Nanobody mutations against a DUF7674 protein

The surface this nanobody covers is a stretch of helices and adjoining loops near the C-terminus of a DUF7674 domain-containing protein from an unclassified Bacteroidota bacterium. Nothing here is measured in a lab: every structure is modelled, and each effect is judged from the predicted interface.

Target sequence: METRIHKALYQWFPDAFSDDKKSVIESDYITLRRLAKYEIKLINGNCENKTEPFKIINLLYSEGSLYEKNTIENEFLKVIASEEKSMTLQEHLNLMPEALRSIYLKVILQN

Starting nanobody: QVQLQESGGGLVQPGGSLRLSCAASGTDHVPPLLGWYRQAPGKERELVASIVLDGLAYYAESVEGRFTISRDNVKNTLYLQMNSLKPEDTAMYYCRDRFENSWGQGTQVTVSS

Predicted starting complex, target first:
């Protein structure tokens, strides 16, 4: 059964998953980690749509179950946080909806 | 290499207040992410509060509403105003520059009647 996370991410970000084979349905963990890597590429390439993954993640998080919130923190935000550097922190926070910023800081600081 | 020096700890009654300071030196840039952590005897070190250059702050649930983090980017100093102190706030308090992964020596806060 396709999850709310998987359905939303494949619908909104087909380019992030364009190399997928139709016969393989990946878990929410893998799907979120792949979106995080896609977002890092959008940021590094200064792409116009670099804010869009954060907007969709914020929507999923804000109405999410405990499972969805924890999975987004551990599989999406943590991946982005692992690449975070002192020179880029403020820029990356500015790409996020306001509600997501404090959650991201928690994730950075717990590691 | 950044050096961090905490001060302002002490013994205080429950319900009292303390203000901790952390002076950062040995760097020519303003640290983008600073935080206060604490460690009680027999417990793991835990995040208390953090603050970014622009003033965006995070607070642990256990201290929200009672503690206020702030920074003075001209003096390169981090502060923690601690109000309505409880015995469970007793710990060694450390400041951290997250990206230099630098820690101060700590300042003891003891809340006891």

Numbering runs sequentially along each chain rather than by an antibody scheme. Each trial mutates the nanobody and is compared with the template, the best design so far.

Trial 1. What happens when Leu33 in CDR1 is changed to Asp?

Prediction: The design ranks far worse, and the model cannot place it confidently. Leu33 rests against the target's Leu89, Leu105 and Leu109. A charge buried among these leucines would probably lose its water without gaining a partner.

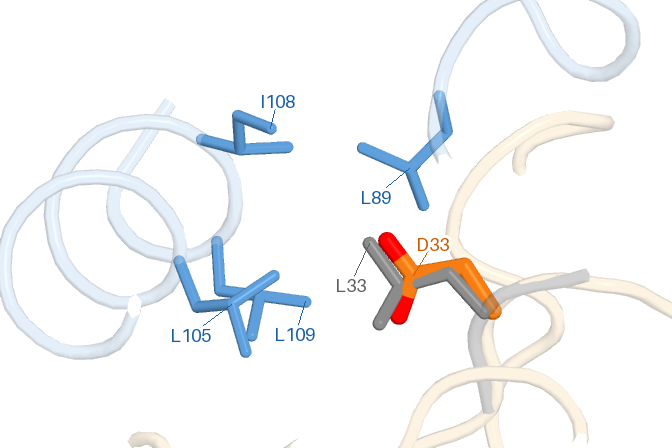
Leu33 to Asp, overlaid on the template's pose near target Leu89, Leu105 and Leu109, with the old side chain gray, the new one orange and target residues blue. Dashes in these pictures mark polar contacts in a single prediction; the discussion ignores those that don't recur across predictions.

Trial 2. How does Val52 to Leu, in CDR2, compare?

Prediction: It ranks about the same, so the template stays. Val52 touches target Leu89, Leu93 and Leu105, and the longer leucine keeps only the latter two. The binder's Asp54 also loses its hydrogen bond to target Gln90. Extra bulk seems to buy nothing.

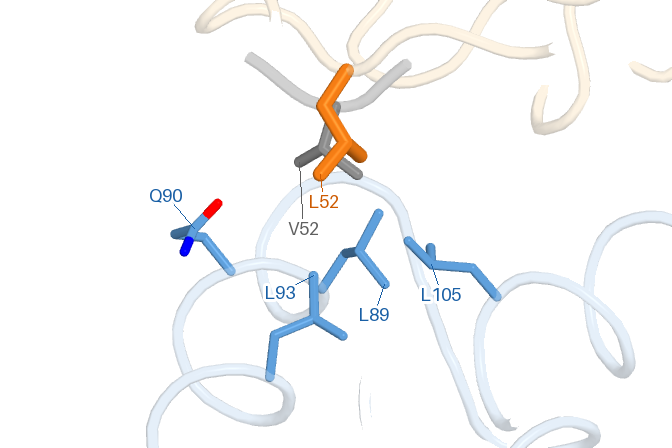
Val52 to Leu beside target Leu89, Leu93 and Leu105.

Trial 3. What follows from combining Leu33 to Arg, Leu56 to Thr in CDR2 and Phe99 to Tyr in CDR3?

Prediction: Predicted binding is far weaker, with no reliable pose. In the template, Leu56 lies against target Leu93, Arg101 and Leu105, while Phe99 covers target Glu84, Lys85, Ser86 and Leu89. All three mutations add polarity, and a charge at 33 is again suspect, but none is isolated.

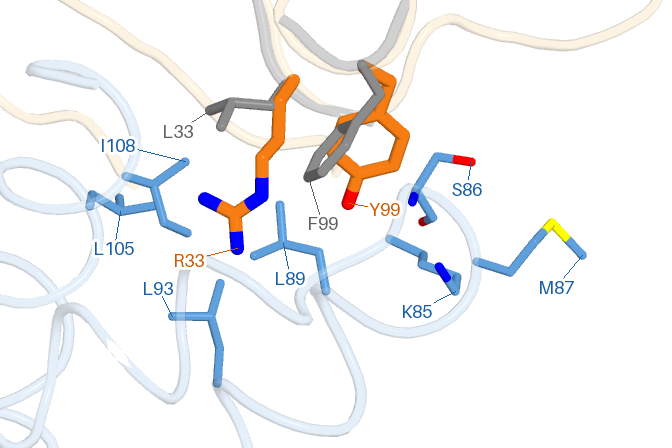
Leu33 to Arg and Phe99 to Tyr, overlaid on the template's pose near target Ser86, Leu89 and Leu105.

Trial 4. What about Val52 to Thr with Leu53 to Val, both in CDR2?

Prediction: The pair ranks better and becomes the template. Thr52 keeps valine's branched shape but retains only target Leu105, which the binder's Tyr58 now also meets. Val53 grazes target Gln90, where Leu53 had no steady contact. The contacts do not explain the gain or assign it to either mutation.

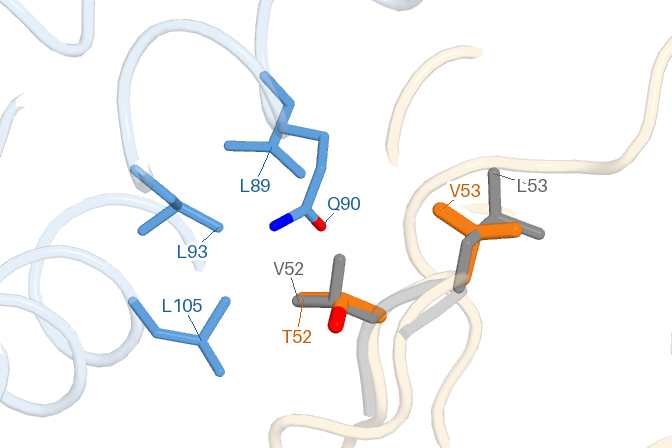
Val52 to Thr and Leu53 to Val near target Gln90 and Leu105.

Trial 5. What is the effect of Arg96 to Val and Arg98 to Ala in CDR3?

Prediction: The ranking is essentially unchanged, and neither is kept. Position 96 only brushes target Leu109 either way. Arg98's hydrogen bonds to the backbone of target Ile108 and Asn111 give way to alanine packing on Leu109. The binder's Tyr37 regains a hydrogen bond to that leucine's backbone, which may compensate.

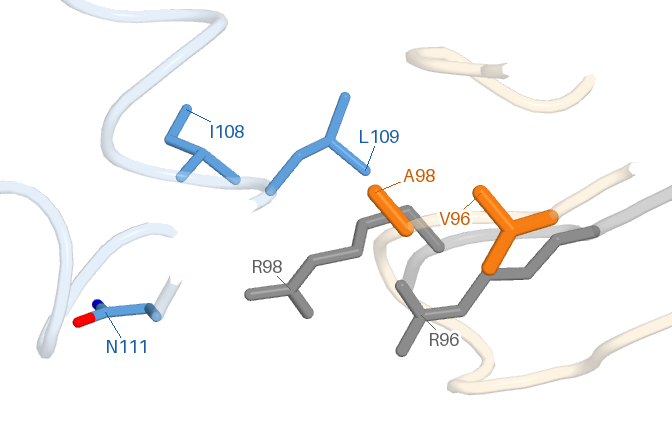
Arg96 to Val and Arg98 to Ala near target Ile108, Leu109 and Asn111.

Trial 6. How does Pro32 to Ala, in CDR1, fare?

Prediction: It is predicted to improve binding and is carried forward. Both side chains sit against target Ser86, and the binder's Val53 now settles onto target Gln90. Removing the rigid ring may let the loops fit more closely.

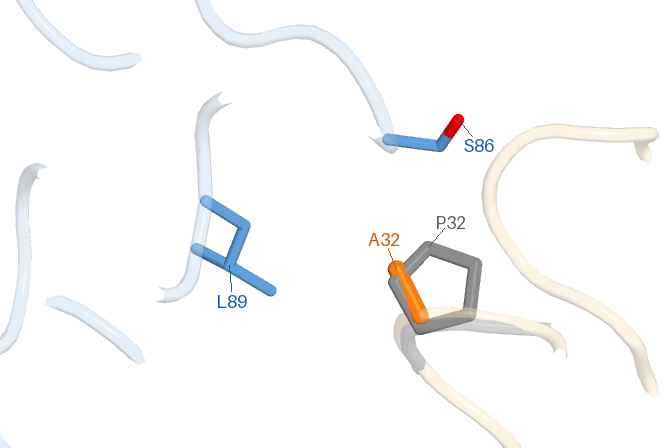
Pro32 to Ala beside target Ser86 and Leu89.

Trial 7. What does Thr52 to Leu do on this template?

Prediction: The variant ranks lower. Leucine reaches target Leu89 and Leu93 as well as Leu105, but the binder's Val53 and Asp54 lose hold of target Gln90. As in trial 2, the longer side chain may displace the neighbouring loop.

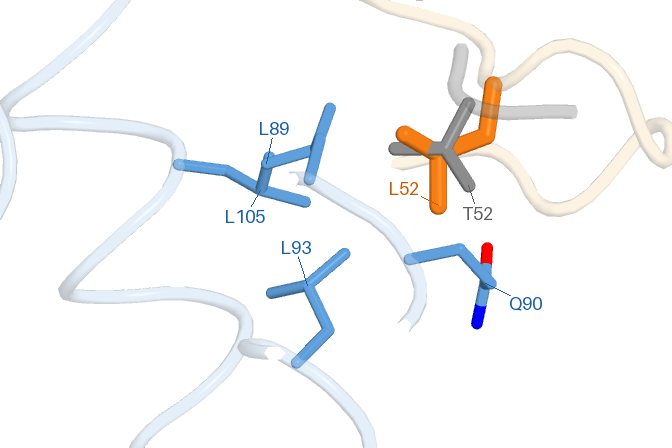
Thr52 to Leu among target Leu89, Gln90, Leu93 and Leu105.

Trial 8. Where does Val53 to Asp leave the design?

Prediction: It is expected to be a weaker binder. Valine leans on target Gln90, whereas aspartate finds no steady partner. A negative charge next to the binder's Asp54 may also unsettle the loop.

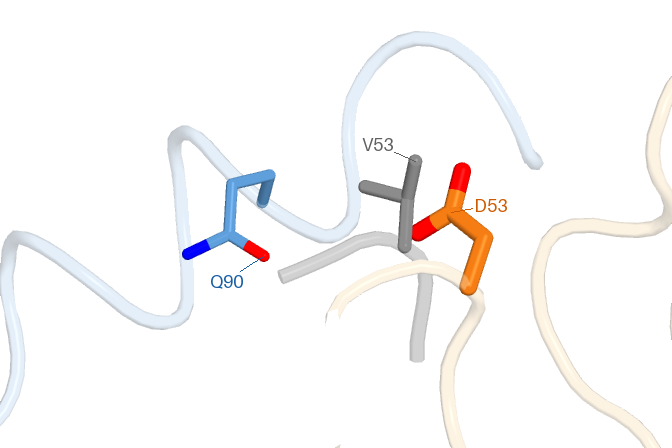
Val53 to Asp near target Gln90.

Trial 9. And if Thr52 is changed to Ser?

Prediction: This ranks worse. Without threonine's methyl group, packing on target Leu105 fades to light contact with Gln90, Leu93 and Leu105. Taken with the valine and leucine results, this suggests a compact, branched side chain fits best.

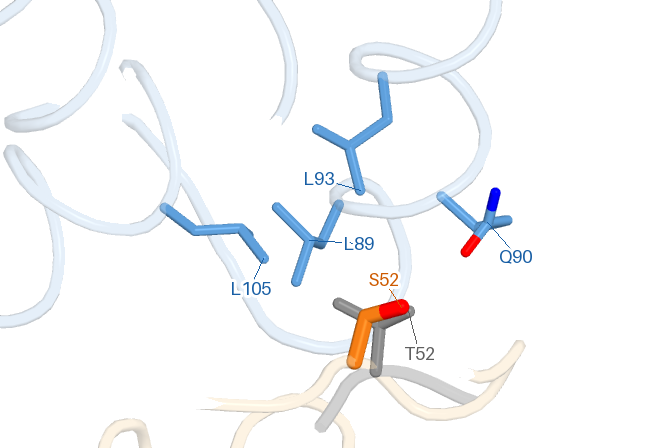
Thr52 to Ser near target Gln90, Leu93 and Leu105.

Trial 10. What comes of Asp54 to Gly in CDR2?

Prediction: Predicted binding is stronger, and Gly54 joins the template. Aspartate both packs against and hydrogen bonds to target Gln90; glycine makes a hydrogen bond through its backbone. Glycine readily adopts tight turns, which may relax this loop.

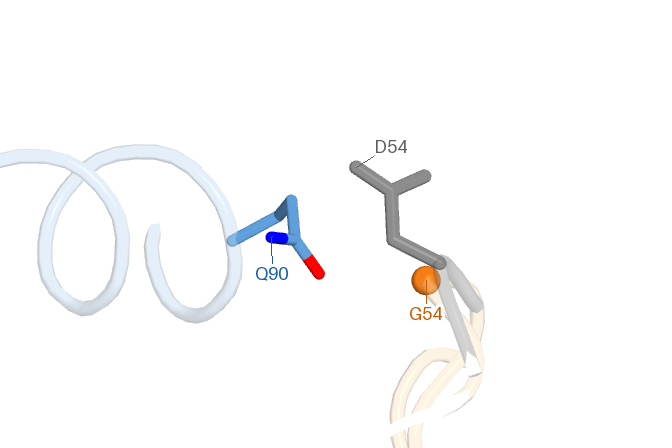
Asp54 to Gly beside target Gln90.

Trial 11. How do Leu33 to Met and Phe99 to Leu perform together?

Prediction: They rank far lower, and the pose shifts. Met33 trades target Leu105 and Leu109 for Ile108. Leu99 keeps target Glu84, Lys85 and Ser86 but loses Leu89. Both replacements are hydrophobic, so shape probably matters, though either could be responsible.

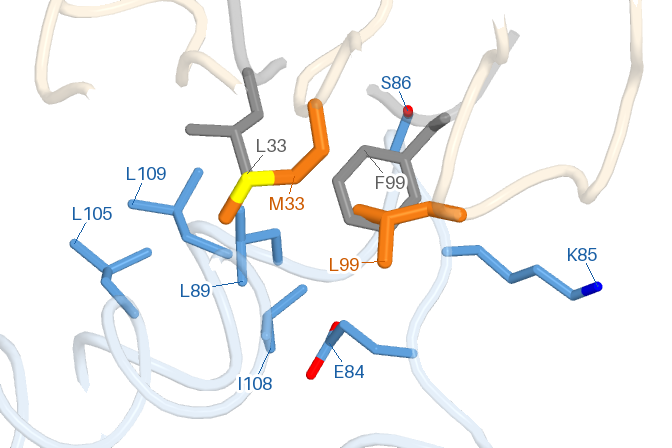
Leu33 to Met and Phe99 to Leu near target Leu89, Leu105, Ile108 and Leu109.

Trial 12. What results from Gly54 to Tyr and Tyr58 to Gln in CDR2, plus Arg98 to Ser?

Prediction: The combination is predicted to impair binding greatly. Tyr54 touches target Gln90 but lacks the backbone hydrogen bond. Gln58 keeps target Leu105 and swaps Lys106 and Leu109 for Ser102. Ser98 gives up arginine's hydrogen bonds to the target backbone. These losses cannot be weighed separately.

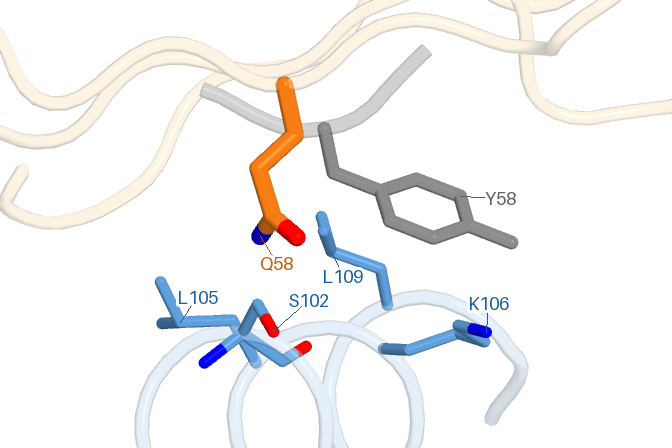
Tyr58 to Gln near target Ser102, Leu105, Lys106 and Leu109.

Trial 13. What about Gly54 to Ala alone?

Prediction: It ranks far worse. The backbone hydrogen bond to target Gln90 disappears, leaving only a glancing contact. The turn may need a backbone shape that glycine adopts easily and aspartate tolerates, but that suits alanine and tyrosine less well.

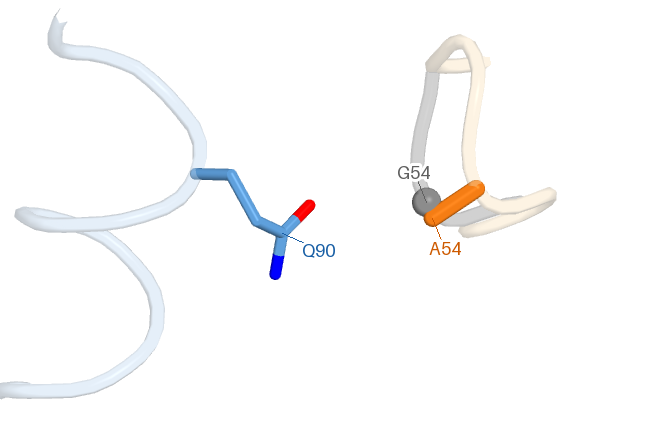
Gly54 to Ala beside target Gln90.

Trial 14. How does the design respond to Ala32 to Thr?

Prediction: A much weaker binder is expected. Threonine keeps alanine's contact with target Ser86, adds a hydrogen bond to it and reaches Leu89. Yet the binder's Tyr58 loses target Leu109, and its Arg98 loses the bond to target Asn111. Anything larger than alanine, proline included, may crowd this spot.

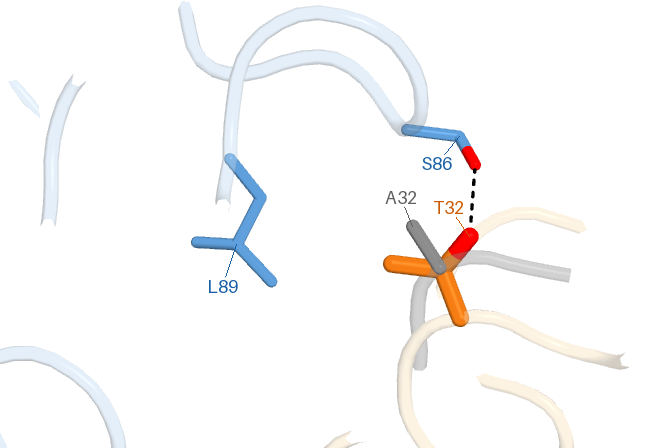
Ala32 to Thr beside target Ser86 and Leu89.

Trial 15. What happens with Val30 to Pro in CDR1, Tyr58 to Val and Arg98 to Tyr?

Prediction: The design ranks higher, and all three are kept. Position 30 has no steady target contact before or after. Val58 holds target Leu105 and Lys106, exchanging Leu109 for Ser102. Tyr98 drops the bond to target Asn111, keeps the one to Ile108's backbone and lies against Ile108 and Leu109. Its ring plausibly suits those nonpolar residues, but the credit belongs to the set.

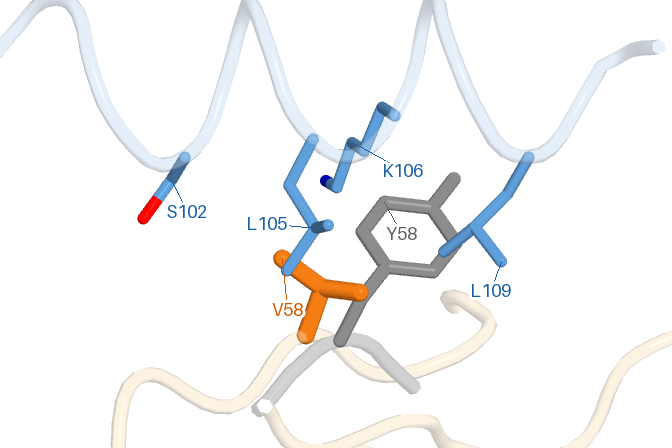
Tyr58 to Val near target Ser102, Leu105, Lys106 and Leu109.

Trial 16. What is the outcome of Leu33 to Glu with Val58 to Trp?

Prediction: Predicted binding is much weaker, and no dependable pose emerges. Glutamate puts a charge where Leu33 meets target Leu89, Leu105 and Leu109, echoing trial 1. Tryptophan may also crowd valine's place beside target Ser102, Leu105 and Lys106.

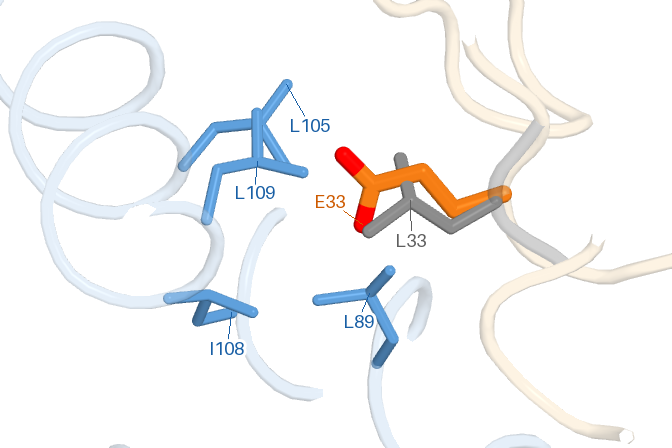
Leu33 to Glu, overlaid on the template's pose near target Leu89, Leu105 and Leu109.

Trial 17. What about Tyr59 to Trp in CDR2, with Tyr98 to Leu and Phe99 to Ser?

Prediction: This ranks far lower, and the model is unsure where the nanobody sits. Tyr59 only skims target Lys106, whereas the rings at 98 and 99 cover target Ile108, Leu109, Leu89 and the Glu84 to Ser86 stretch. Losing those rings is the likelier cause, though no mutation is isolated.

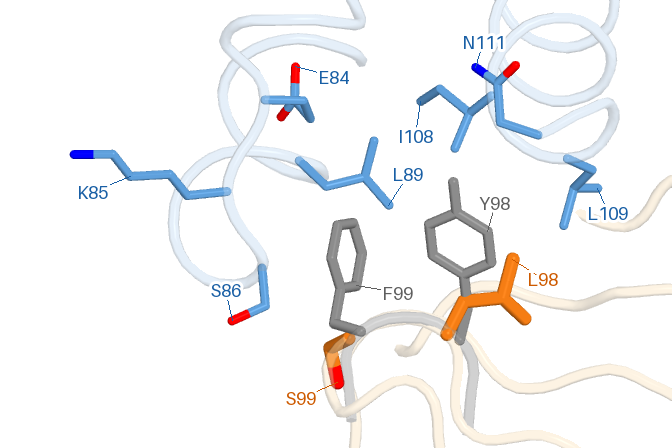
Tyr98 to Leu and Phe99 to Ser, overlaid on the template's pose near target Ser86, Leu89, Ile108 and Leu109.

The best design overall comes from trial 15. It carries Pro30, Ala32, Thr52, Val53, Gly54, Val58 and Tyr98, ranks far better than the start and has a confidently predicted interface.

Final nanobody: QVQLQESGGGLVQPGGSLRLSCAASGTDHPPALLGWYRQAPGKERELVASITVGGLAVYAESVEGRFTISRDNVKNTLYLQMNSLKPEDTAMYYCRDYFENSWGQGTQVTVSS

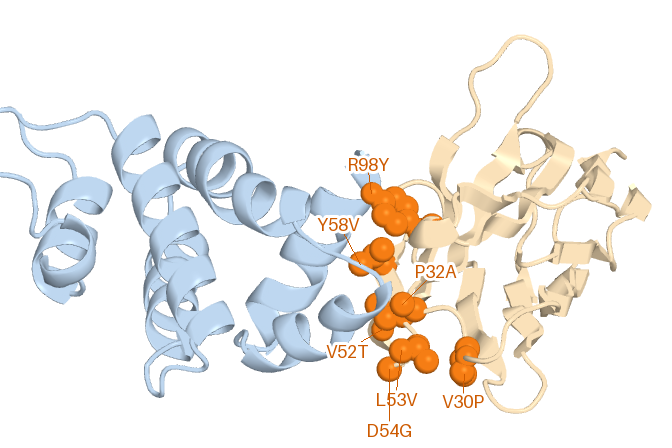
The final complex, with the target pale blue, the binder pale orange and side chains that differ from the start as orange spheres.

The predictions favor a binder that covers the target's Leu89, Leu93, Leu105, Ile108 and Leu109 with well-fitted, mostly nonpolar side chains. The binder's Leu33 is central, supported by Leu56 and by framework Leu47 and Ser50. Aromatic Tyr98 and Phe99 and a compact Val58 complete the cover, although these three positions are only tested in combinations.

Around that core, the model prefers small residues in the binder: alanine at 32, threonine at 52, valine over aspartate at 53 and glycine at 54, even though glycine's bond to target Gln90 does not persist in the final design. It disfavors charge at 33, bulk at 32 or 52 and replacing Gly54. Extra contacts at a mutated residue are no guarantee of a higher rank, since they can come with losses elsewhere.